The target is a bacterial SRPBCC family protein.

Target sequence: MLVTVTTELPCTVELAGDVVRSSRLLVHVYWPLLVFRPVDPPELPVTWRVEDYLVTMRLLGLVPLGRQTISISFPTTTPDRLLLRDNGSGQLLRRWDHLITIEPGSRPGRTRYTDRIDVEAGRFTVVAWAFAHMLYRWRQRRWRHLAARDFAPISAPRRDGPTGTGTSPTGRT

Starting minibinder: QEFSDSQLELIFEVLFAAFAAFWALEKEDYKRRKERRAKDDDDDDDDDEEIDSEFRIMKYVYRVAADILRDRRERERERQ

The two are predicted to dock like this:
Amino acid sequence: MLVTVTTELPCTVELAGDVVRSSRLLVHVYWPLLVFRPVDPPELPVTWRVEDYLVTMRLLGLVPLGRQTISISFPTTTPDRLLLRDNGSGQLLRRWDHLITIEPGSRPGRTRYTDRIDVEAGRFTVVAWAFAHMLYRWRQRRWRHLAARDFAPISAPRRDGPTGTGTSPTGRT
Amino acid sequence: QEFSDSQLELIFEVLFAAFAAFWALEKEDYKRRKERRAKDDDDDDDDDEEIDSEFRIMKYVYRVAADILRDRRERERERQ
Repeated sequence: MLVTVTTELPCTVELAGDVVRSSRLLVHVYWPLLVFRPVDPPELPVTWRVEDYLVTMRLLGLVPLGRQTISISFPTTTPDRLLLRDNGSGQLLRRWDHLITIEPGSRPGRTRYTDRIDVEAGRFTVVAWAFAHMLYRWRQRRWRHLAARDFAPISAPRRDGPTGTGTSPTGRT
Repeated sequence: QEFSDSQLELIFEVLFAAFAAFWALEKEDYKRRKERRAKDDDDDDDDDEEIDSEFRIMKYVYRVAADILRDRRERERERQ
């Protein structure tokens, strides 16, 4: 069964295309609906490579969902369209084929972001499909929140580095 | 190995509770955004509201999941 959800991000296509390759981004945007722990390799790479990554998942950090394989690839892109695929599979979810599409948004400095998921879970496919609708709307909400802050929460380990890198537009007290 | 019937029941109970919590908060957030647009509010409070909505959604979903797990533990103890 297919799920397709689309949002617009307050960031450039170039920035979205760079950060989508970050493993920290994946872990952040699923949190806390799905909490991941790496198994093999024992640590996720900073930047995704064309490899398989074995993880465990917990629903809301509470309910074990078993092991999942994250299978990264980068389908052929054009200058206006960047693709990342996670052809996921696991114990509960036989197929969780996820395609990310990143394209120019409504105006310069905006990005159209699309999640497309083809899910198969045998007799539970309809339930998995409904979960995907919630999960990827949550994930896109977290993406918008990150983009509005220039991805500061997942930036390299200089959390309180010098001011003068790109400014956050939000007024936090 | 496949999940037991008991494990699947727990997963579905938590999942359906999470769905109910998520959609209840999404309806409320949608109503607030619709009312705000009608007022033509143009400052960056929308970003702070988005953050607050995210925390409210997750707190509610977490409480529902924790309650389900507590109730299952209580039922299991009563059978022993």

All structures and binding outcomes here come from computed models of the complex, not from measurements.

## Step 1: D29E+M58F

Binder D29 only grazes target R141, while binder M58 rests on target P32, L33 and W138. The variant is predicted to bind worse than the reference, the best design so far, which here is the starting one. It has no reliable docking position, so its contacts can't be read, and neither mutation can be singled out.

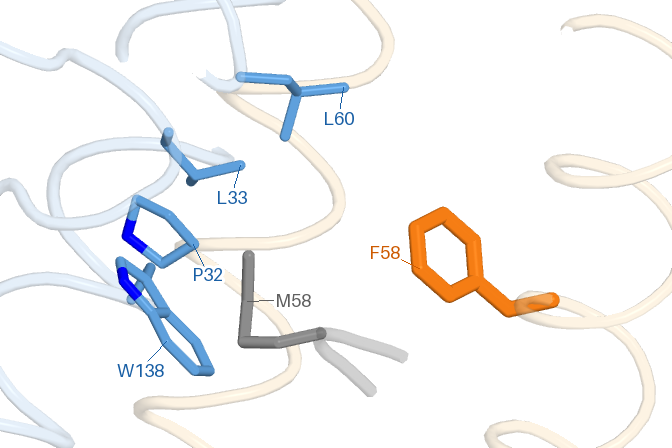
M58F, laid onto the earlier pose near P32, L33, L60 and W138, with the old side chain gray, the new one orange and target residues blue. Here and below, any dashes link polar atoms that lie close in one sampled model; the discussion ignores those that don't recur across predictions.

## Step 2: F3L

F3, in the binder's N-terminal loop, lies against target L65, Q91 and L92. Bottom line on F3L: poorer predicted binding. The modelled placement is again uncertain. Leucine is still hydrophobic, so this patch may need the ring's broader surface.

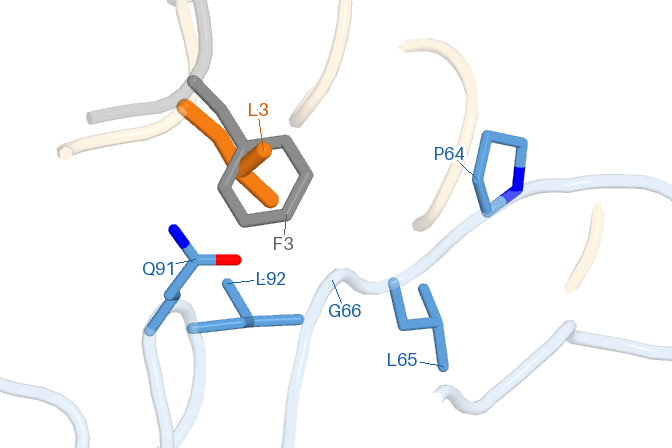
F3L beside target P64, L65, G66, Q91 and L92.

## Step 3: F22Q

F22, on binder helix 1, contacts target M134 and W138. F22Q is a predicted loss for binding. No trustworthy pose emerges, but a polar amide is plausibly a poor substitute for a ring next to methionine and tryptophan.

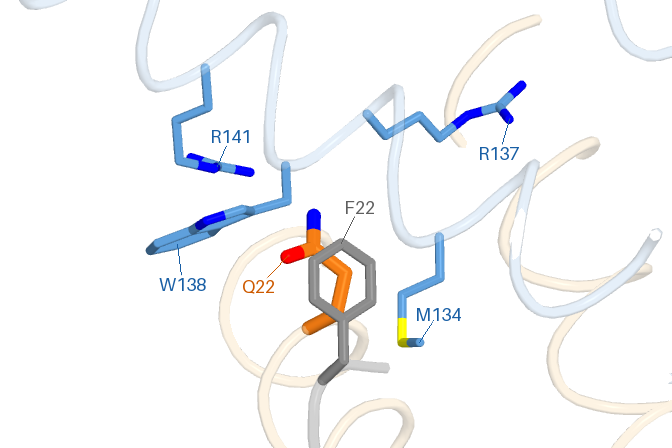
F22Q with target M134, R137, W138 and R141.

## Step 4: A18M+E54D

A18 on binder helix 1 hardly reaches target L60 and M134. E54 on helix 2 lies against target W138, R141 and R142, with a salt bridge to R142. This variant is a better predicted binder than the reference, and both mutations carry forward.

M18 reaches target L59, L60 and M134, probably filling hydrophobic space that alanine leaves empty. The shorter D54 keeps target W138, moves its salt bridge to R141 and hydrogen-bonds to H145. Binder F16 also picks up target V127. Either mutation could be responsible.

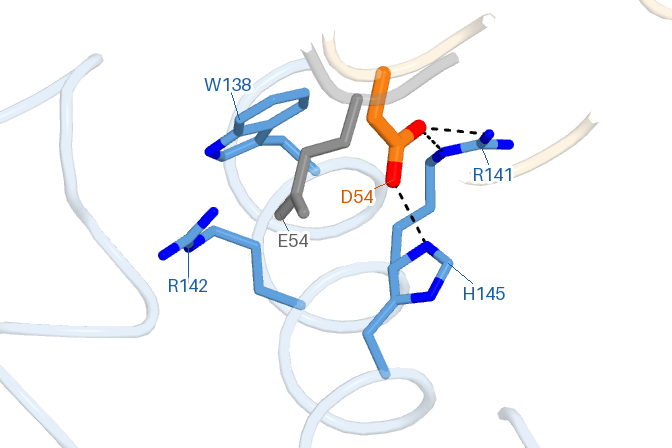
E54D among target W138, R141, R142 and H145.

## Step 5: F12M+E26H+D42E

On binder helix 1, F12 touches target F124 and V127, and E26 skims target R141. Loop residue D42 has no lasting contact. Bottom line on the trio: weaker modelled binding.

M12 keeps the same partners, H26 remains marginal and E42 stays unengaged. Elsewhere, the losses include binder F22 against target W138 and the backbone hydrogen bond between binder Q1 and target Q91. These may outweigh the packing gained, but can't be traced to one mutation.

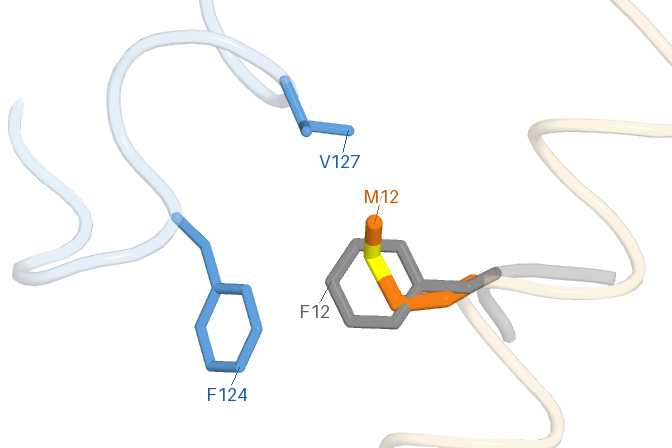
F12M next to target F124 and V127.

## Step 6: A65Y

A65, on binder helix 2, just brushes target L60 and L62. A65Y is a computed loss for binding. The tyrosine does reach target L62 and V63, but binder L69 loses target L62 and binder M58 loses target W31. The large ring seems to displace existing packing.

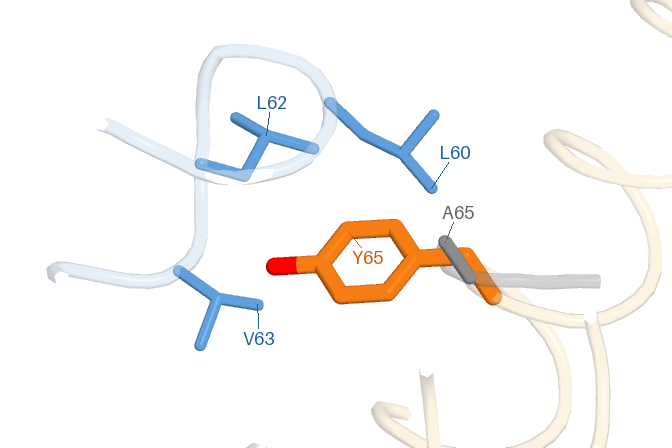
A65Y near target L60, L62 and V63.

## Step 7: F19M+V64I

F19 on binder helix 1 sits against target A130, F131 and M134, while V64 on helix 2 has no consistent partner. The variant is predicted to bind better than the reference and replaces it.

M19 keeps the same partners, and I64 stays off the target. Binder W23 gains target M134 and R137, and binder D54 now packs against target H145. Flexible methionine may let its neighbours settle closer, though its effect isn't separated from that of V64I.

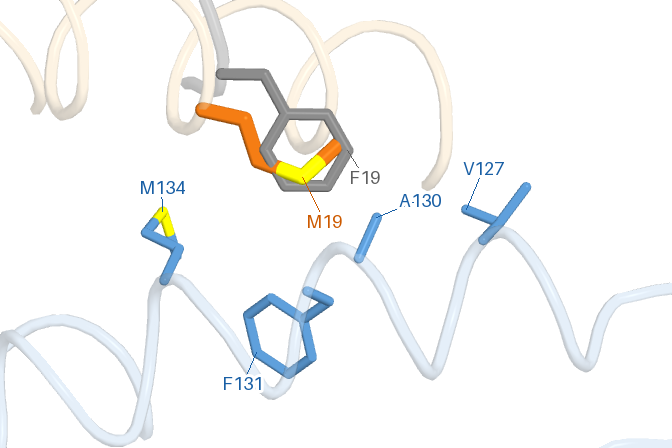
F19M with target V127, A130, F131 and M134.

## Step 8: E2N

E2, in the binder's N-terminal loop, has no stable hold on the target. Bottom line on E2N: predicted binding is essentially unaffected, so the reference stands. N2 only grazes target Q91, and binder E50 and D54 lose contacts with target H145 at no evident cost. Position 2 looks peripheral.

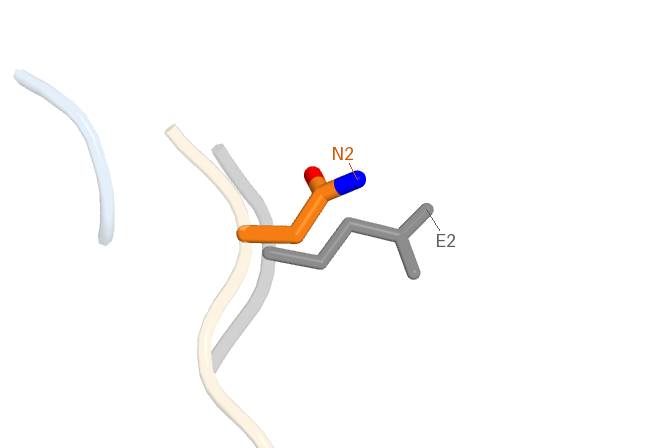
E2N, with no target residue close enough to draw.

## Step 9: V14T+I68A+L69F

V14 on binder helix 1 touches target V63. On helix 2, I68 has no regular partner and L69 touches target L62. The combination is a predicted loss for binding.

T14 meets target L59 and V63, F69 moves to V63, and A68 stays clear. Binder Y62 replaces binder V61 against target L60. Threonine's hydroxyl in a hydrophobic patch is a reasonable suspect, but it isn't tested alone.

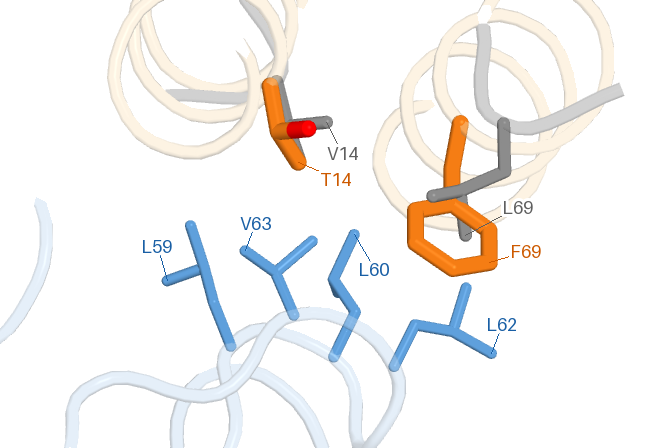
V14T and L69F beside target L59, L60, L62 and V63.

## Step 10: F12M+L25V+L69F

Binder F12 rests on target F124 and V127, and binder L69 on target L62, while L25 on helix 1 makes no persistent contact. In the models, this variant binds the target better than the reference, so all three mutations are kept.

M12 retains its partners, V25 stays unengaged, and F69 spans target L62 and V63. Binder L15, S53 and Y62 gain target L59, R141 and P32 respectively. Wider hydrophobic coverage may help. Both F12M and L69F appear in earlier losing sets, so a poor combination doesn't condemn each member.

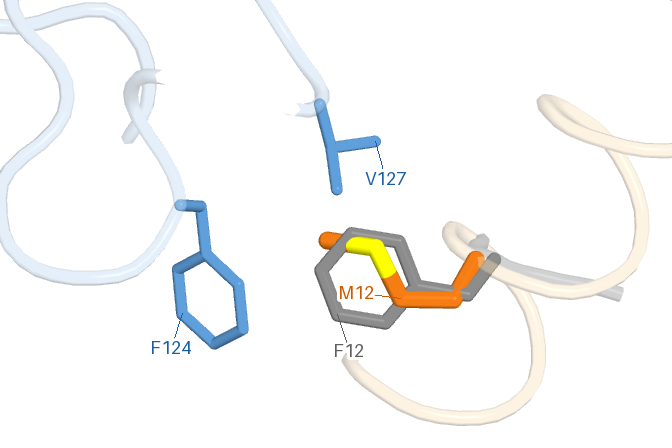
F12M against target F124 and V127.

## Step 11: Q1N+I51Y

Binder Q1 makes a backbone hydrogen bond with target Q91, and I51 on helix 2 scarcely reaches target R149. Bottom line on Q1N+I51Y: about the same predicted binding, and neither is kept.

Y51 lies against target H145 and R149, but N1 lets go, and binder E50 and S53 lose hydrogen bonds to target H145 and R141 respectively. The gains and losses may cancel.

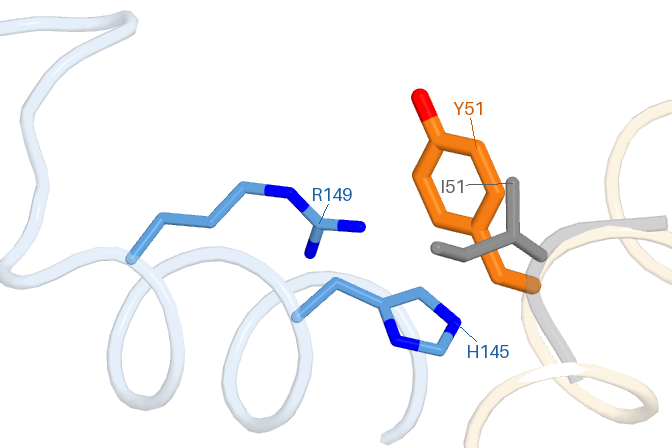
I51Y near target H145 and R149.

## Step 12: V61A

V61, on binder helix 2, contacts target L60. V61A is a predicted gain for binding and joins the reference. Alanine still touches L60, and binder S53 loses its hydrogen bond to target R141, so the contacts don't explain the gain. Perhaps a smaller side chain lets the helix sit more comfortably.

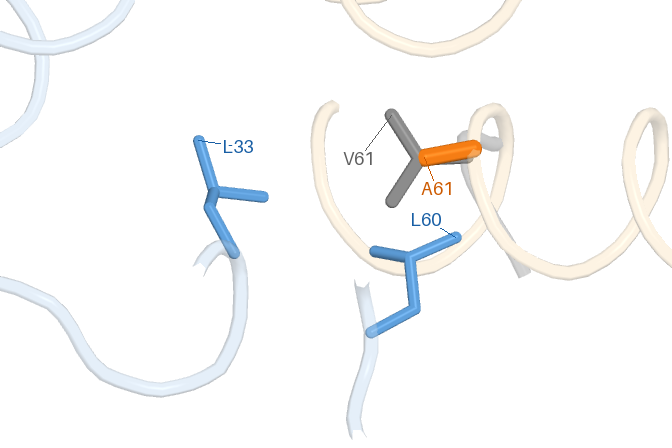
V61A with target L33 and L60.

## Step 13: A24K+E26H+D43A

In the current reference, binder E26 forms a salt bridge with target R141. Binder A24 on helix 1 and D43 in the loop have no steady partners. The variant is predicted to bind far worse than the reference.

H26 only skims R141, while K24 and A43 remain unengaged. Binder M12, M18 and F22 lose target F124, F131 and R141 respectively. The broken salt bridge is the likeliest cause, although this step can't isolate it.

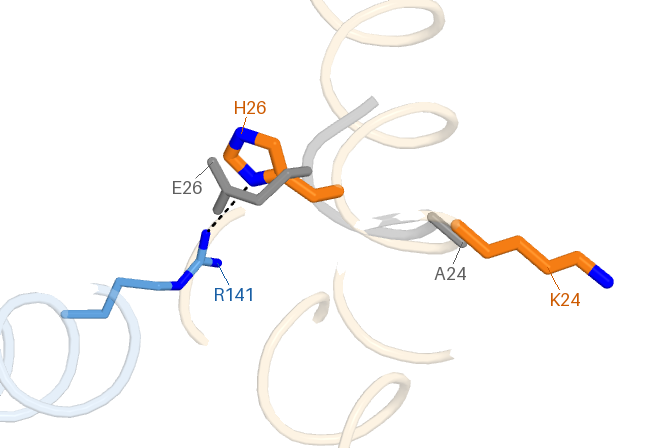
E26H and A24K, shown with target R141.

## Step 14: F3R+L8F+F69W

Binder F3 lies on target L65 and L92, binder L8 on target F124, and binder F69 on target L62 and V63. Bottom line on this set: poorer computed binding.

F8 keeps F124, but R3 and W69 both disengage, and binder I11 and M12 lose target L92 and F124 respectively. Charged arginine probably suits the leucine patch badly, and tryptophan may be too bulky at 69.

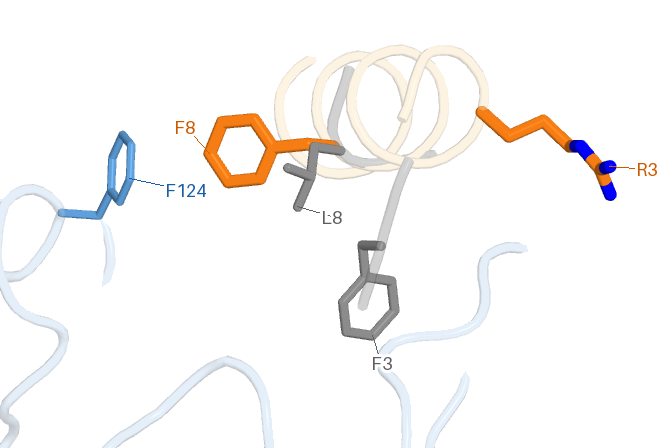
F3R and L8F near target F124, with the old binder laid onto the new pose.

## Step 15: F22M+R32L

Binder F22 now nestles among target M134, R137, W138 and R141, whereas R32, further along helix 1, has no lasting contact. F22M+R32L is a large predicted loss for binding.

M22 touches just target L33 and M134, and L32 stays clear. Binder W23 loses target R137, and a new salt bridge from binder E26 to that arginine doesn't rescue the design. The missing ring is the natural suspect.

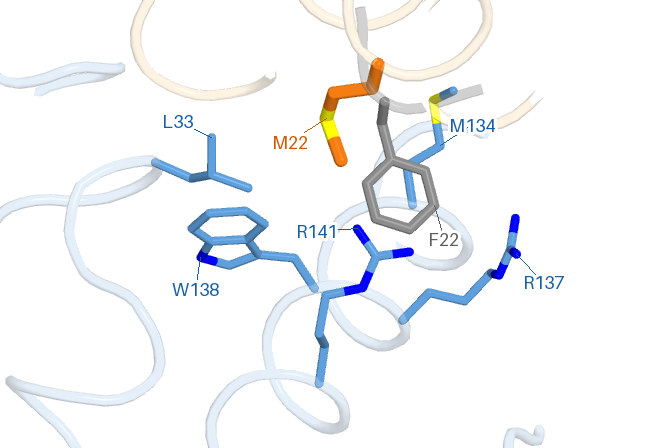
F22M among target L33, M134, R137, W138 and R141.

## Step 16: F22M

Here binder F22, with the same partners, changes alone. The variant is a worse predicted binder than the reference.

M22 keeps only target M134, and binder I11, M12 and F16 also lose packing. Taken with F22Q, this suggests that a flat ring is needed to cover target W138 and the neighbouring arginines. The drop is smaller than in step 15, so R32L may add to the damage there.

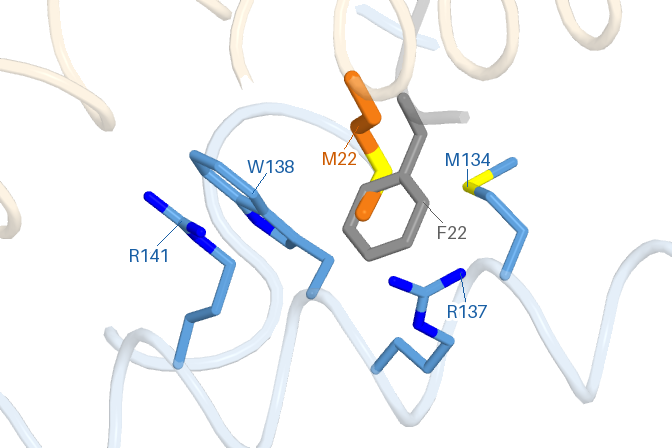
F22M beside target M134, R137, W138 and R141.

## Step 17: E26H

Binder E26, salt-bridged to target R141, is the only residue changed. Bottom line on E26H: far poorer predicted binding.

H26 hardly touches the arginine, and the other contacts hold. Histidine is mostly neutral at physiological pH, so the lost charge pairing is the likely reason. This mutation alone could account for step 13.

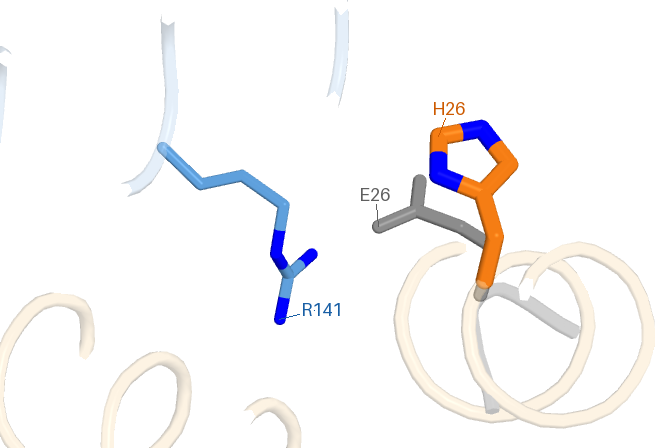
E26H next to target R141.

## Step 18: Q1N+F16E+M58D

Binder Q1 brushes target Q91, binder F16 covers target V127, and binder M58 sits against target W31, P32 and W138. The set is a large computed loss for binding.

The binder shifts position. N1 makes a backbone hydrogen bond with Q91, but E16 and D58 lose their hold on the target. Both put carboxylates against nonpolar surfaces, where shedding water is probably too costly, though their shares can't be separated.

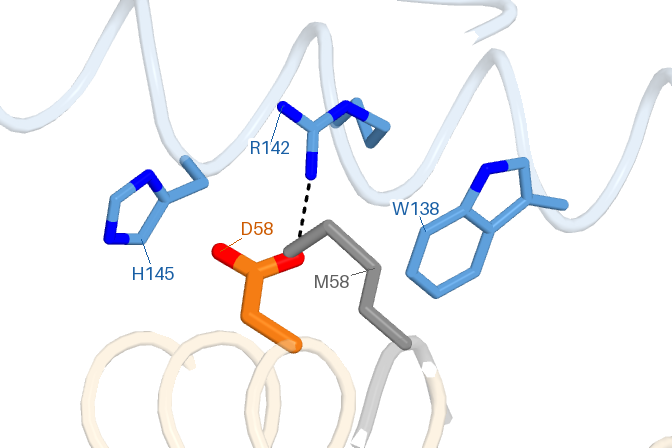
M58D with target W138, R142 and H145, the old binder laid onto the new pose.

## The final design and what the target wants

The best design is the reference from step 12, predicted to bind far better than the start and modelled with a confident interface. It carries F12M+A18M+F19M+L25V+E54D+V61A+V64I+F69 in place of L69.

Final sequence: QEFSDSQLELIMEVLFAMMAAFWAVEKEDYKRRKERRAKDDDDDDDDDEEIDSDFRIMKYAYRIAADIFRDRRERERERQ

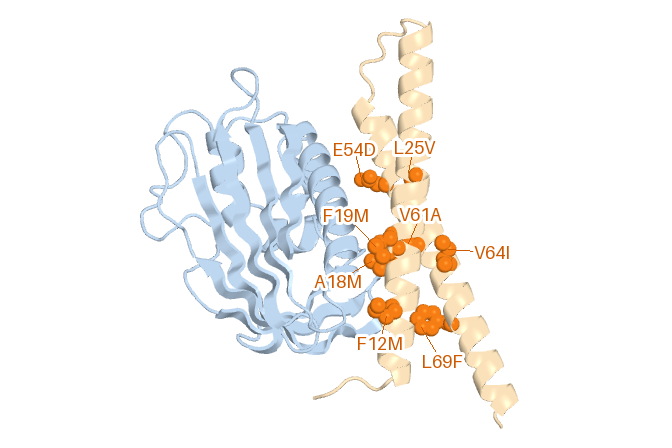
The final complex, with the target pale blue, the binder pale orange and side chains that differ from the start as orange spheres.

The predictions favor a continuous hydrophobic face on binder helix 1. L8, M12 and F16 cover target F124 and V127, while V14, L15, M18 and M19 fill the surface around target L59, F131 and M134. Phenylalanine is preferred at binder position 3, against target L65 and L92, and at 22, against target M134 and W138.

They also favor acidic side chains facing the target's arginines: binder E26, D29 and D54 pair with R141, and binder E50 with R144. The evidence is clearest for E26.

On helix 2, the models prefer binder M58 against target W31, P32 and W138, small residues at 61 and 65, and F69 across target L62 and V63. They argue against putting polar or charged groups on the hydrophobic patches, removing the rings at 3 or 22, neutralizing E26, or adding bulk where neighbours already cover the target.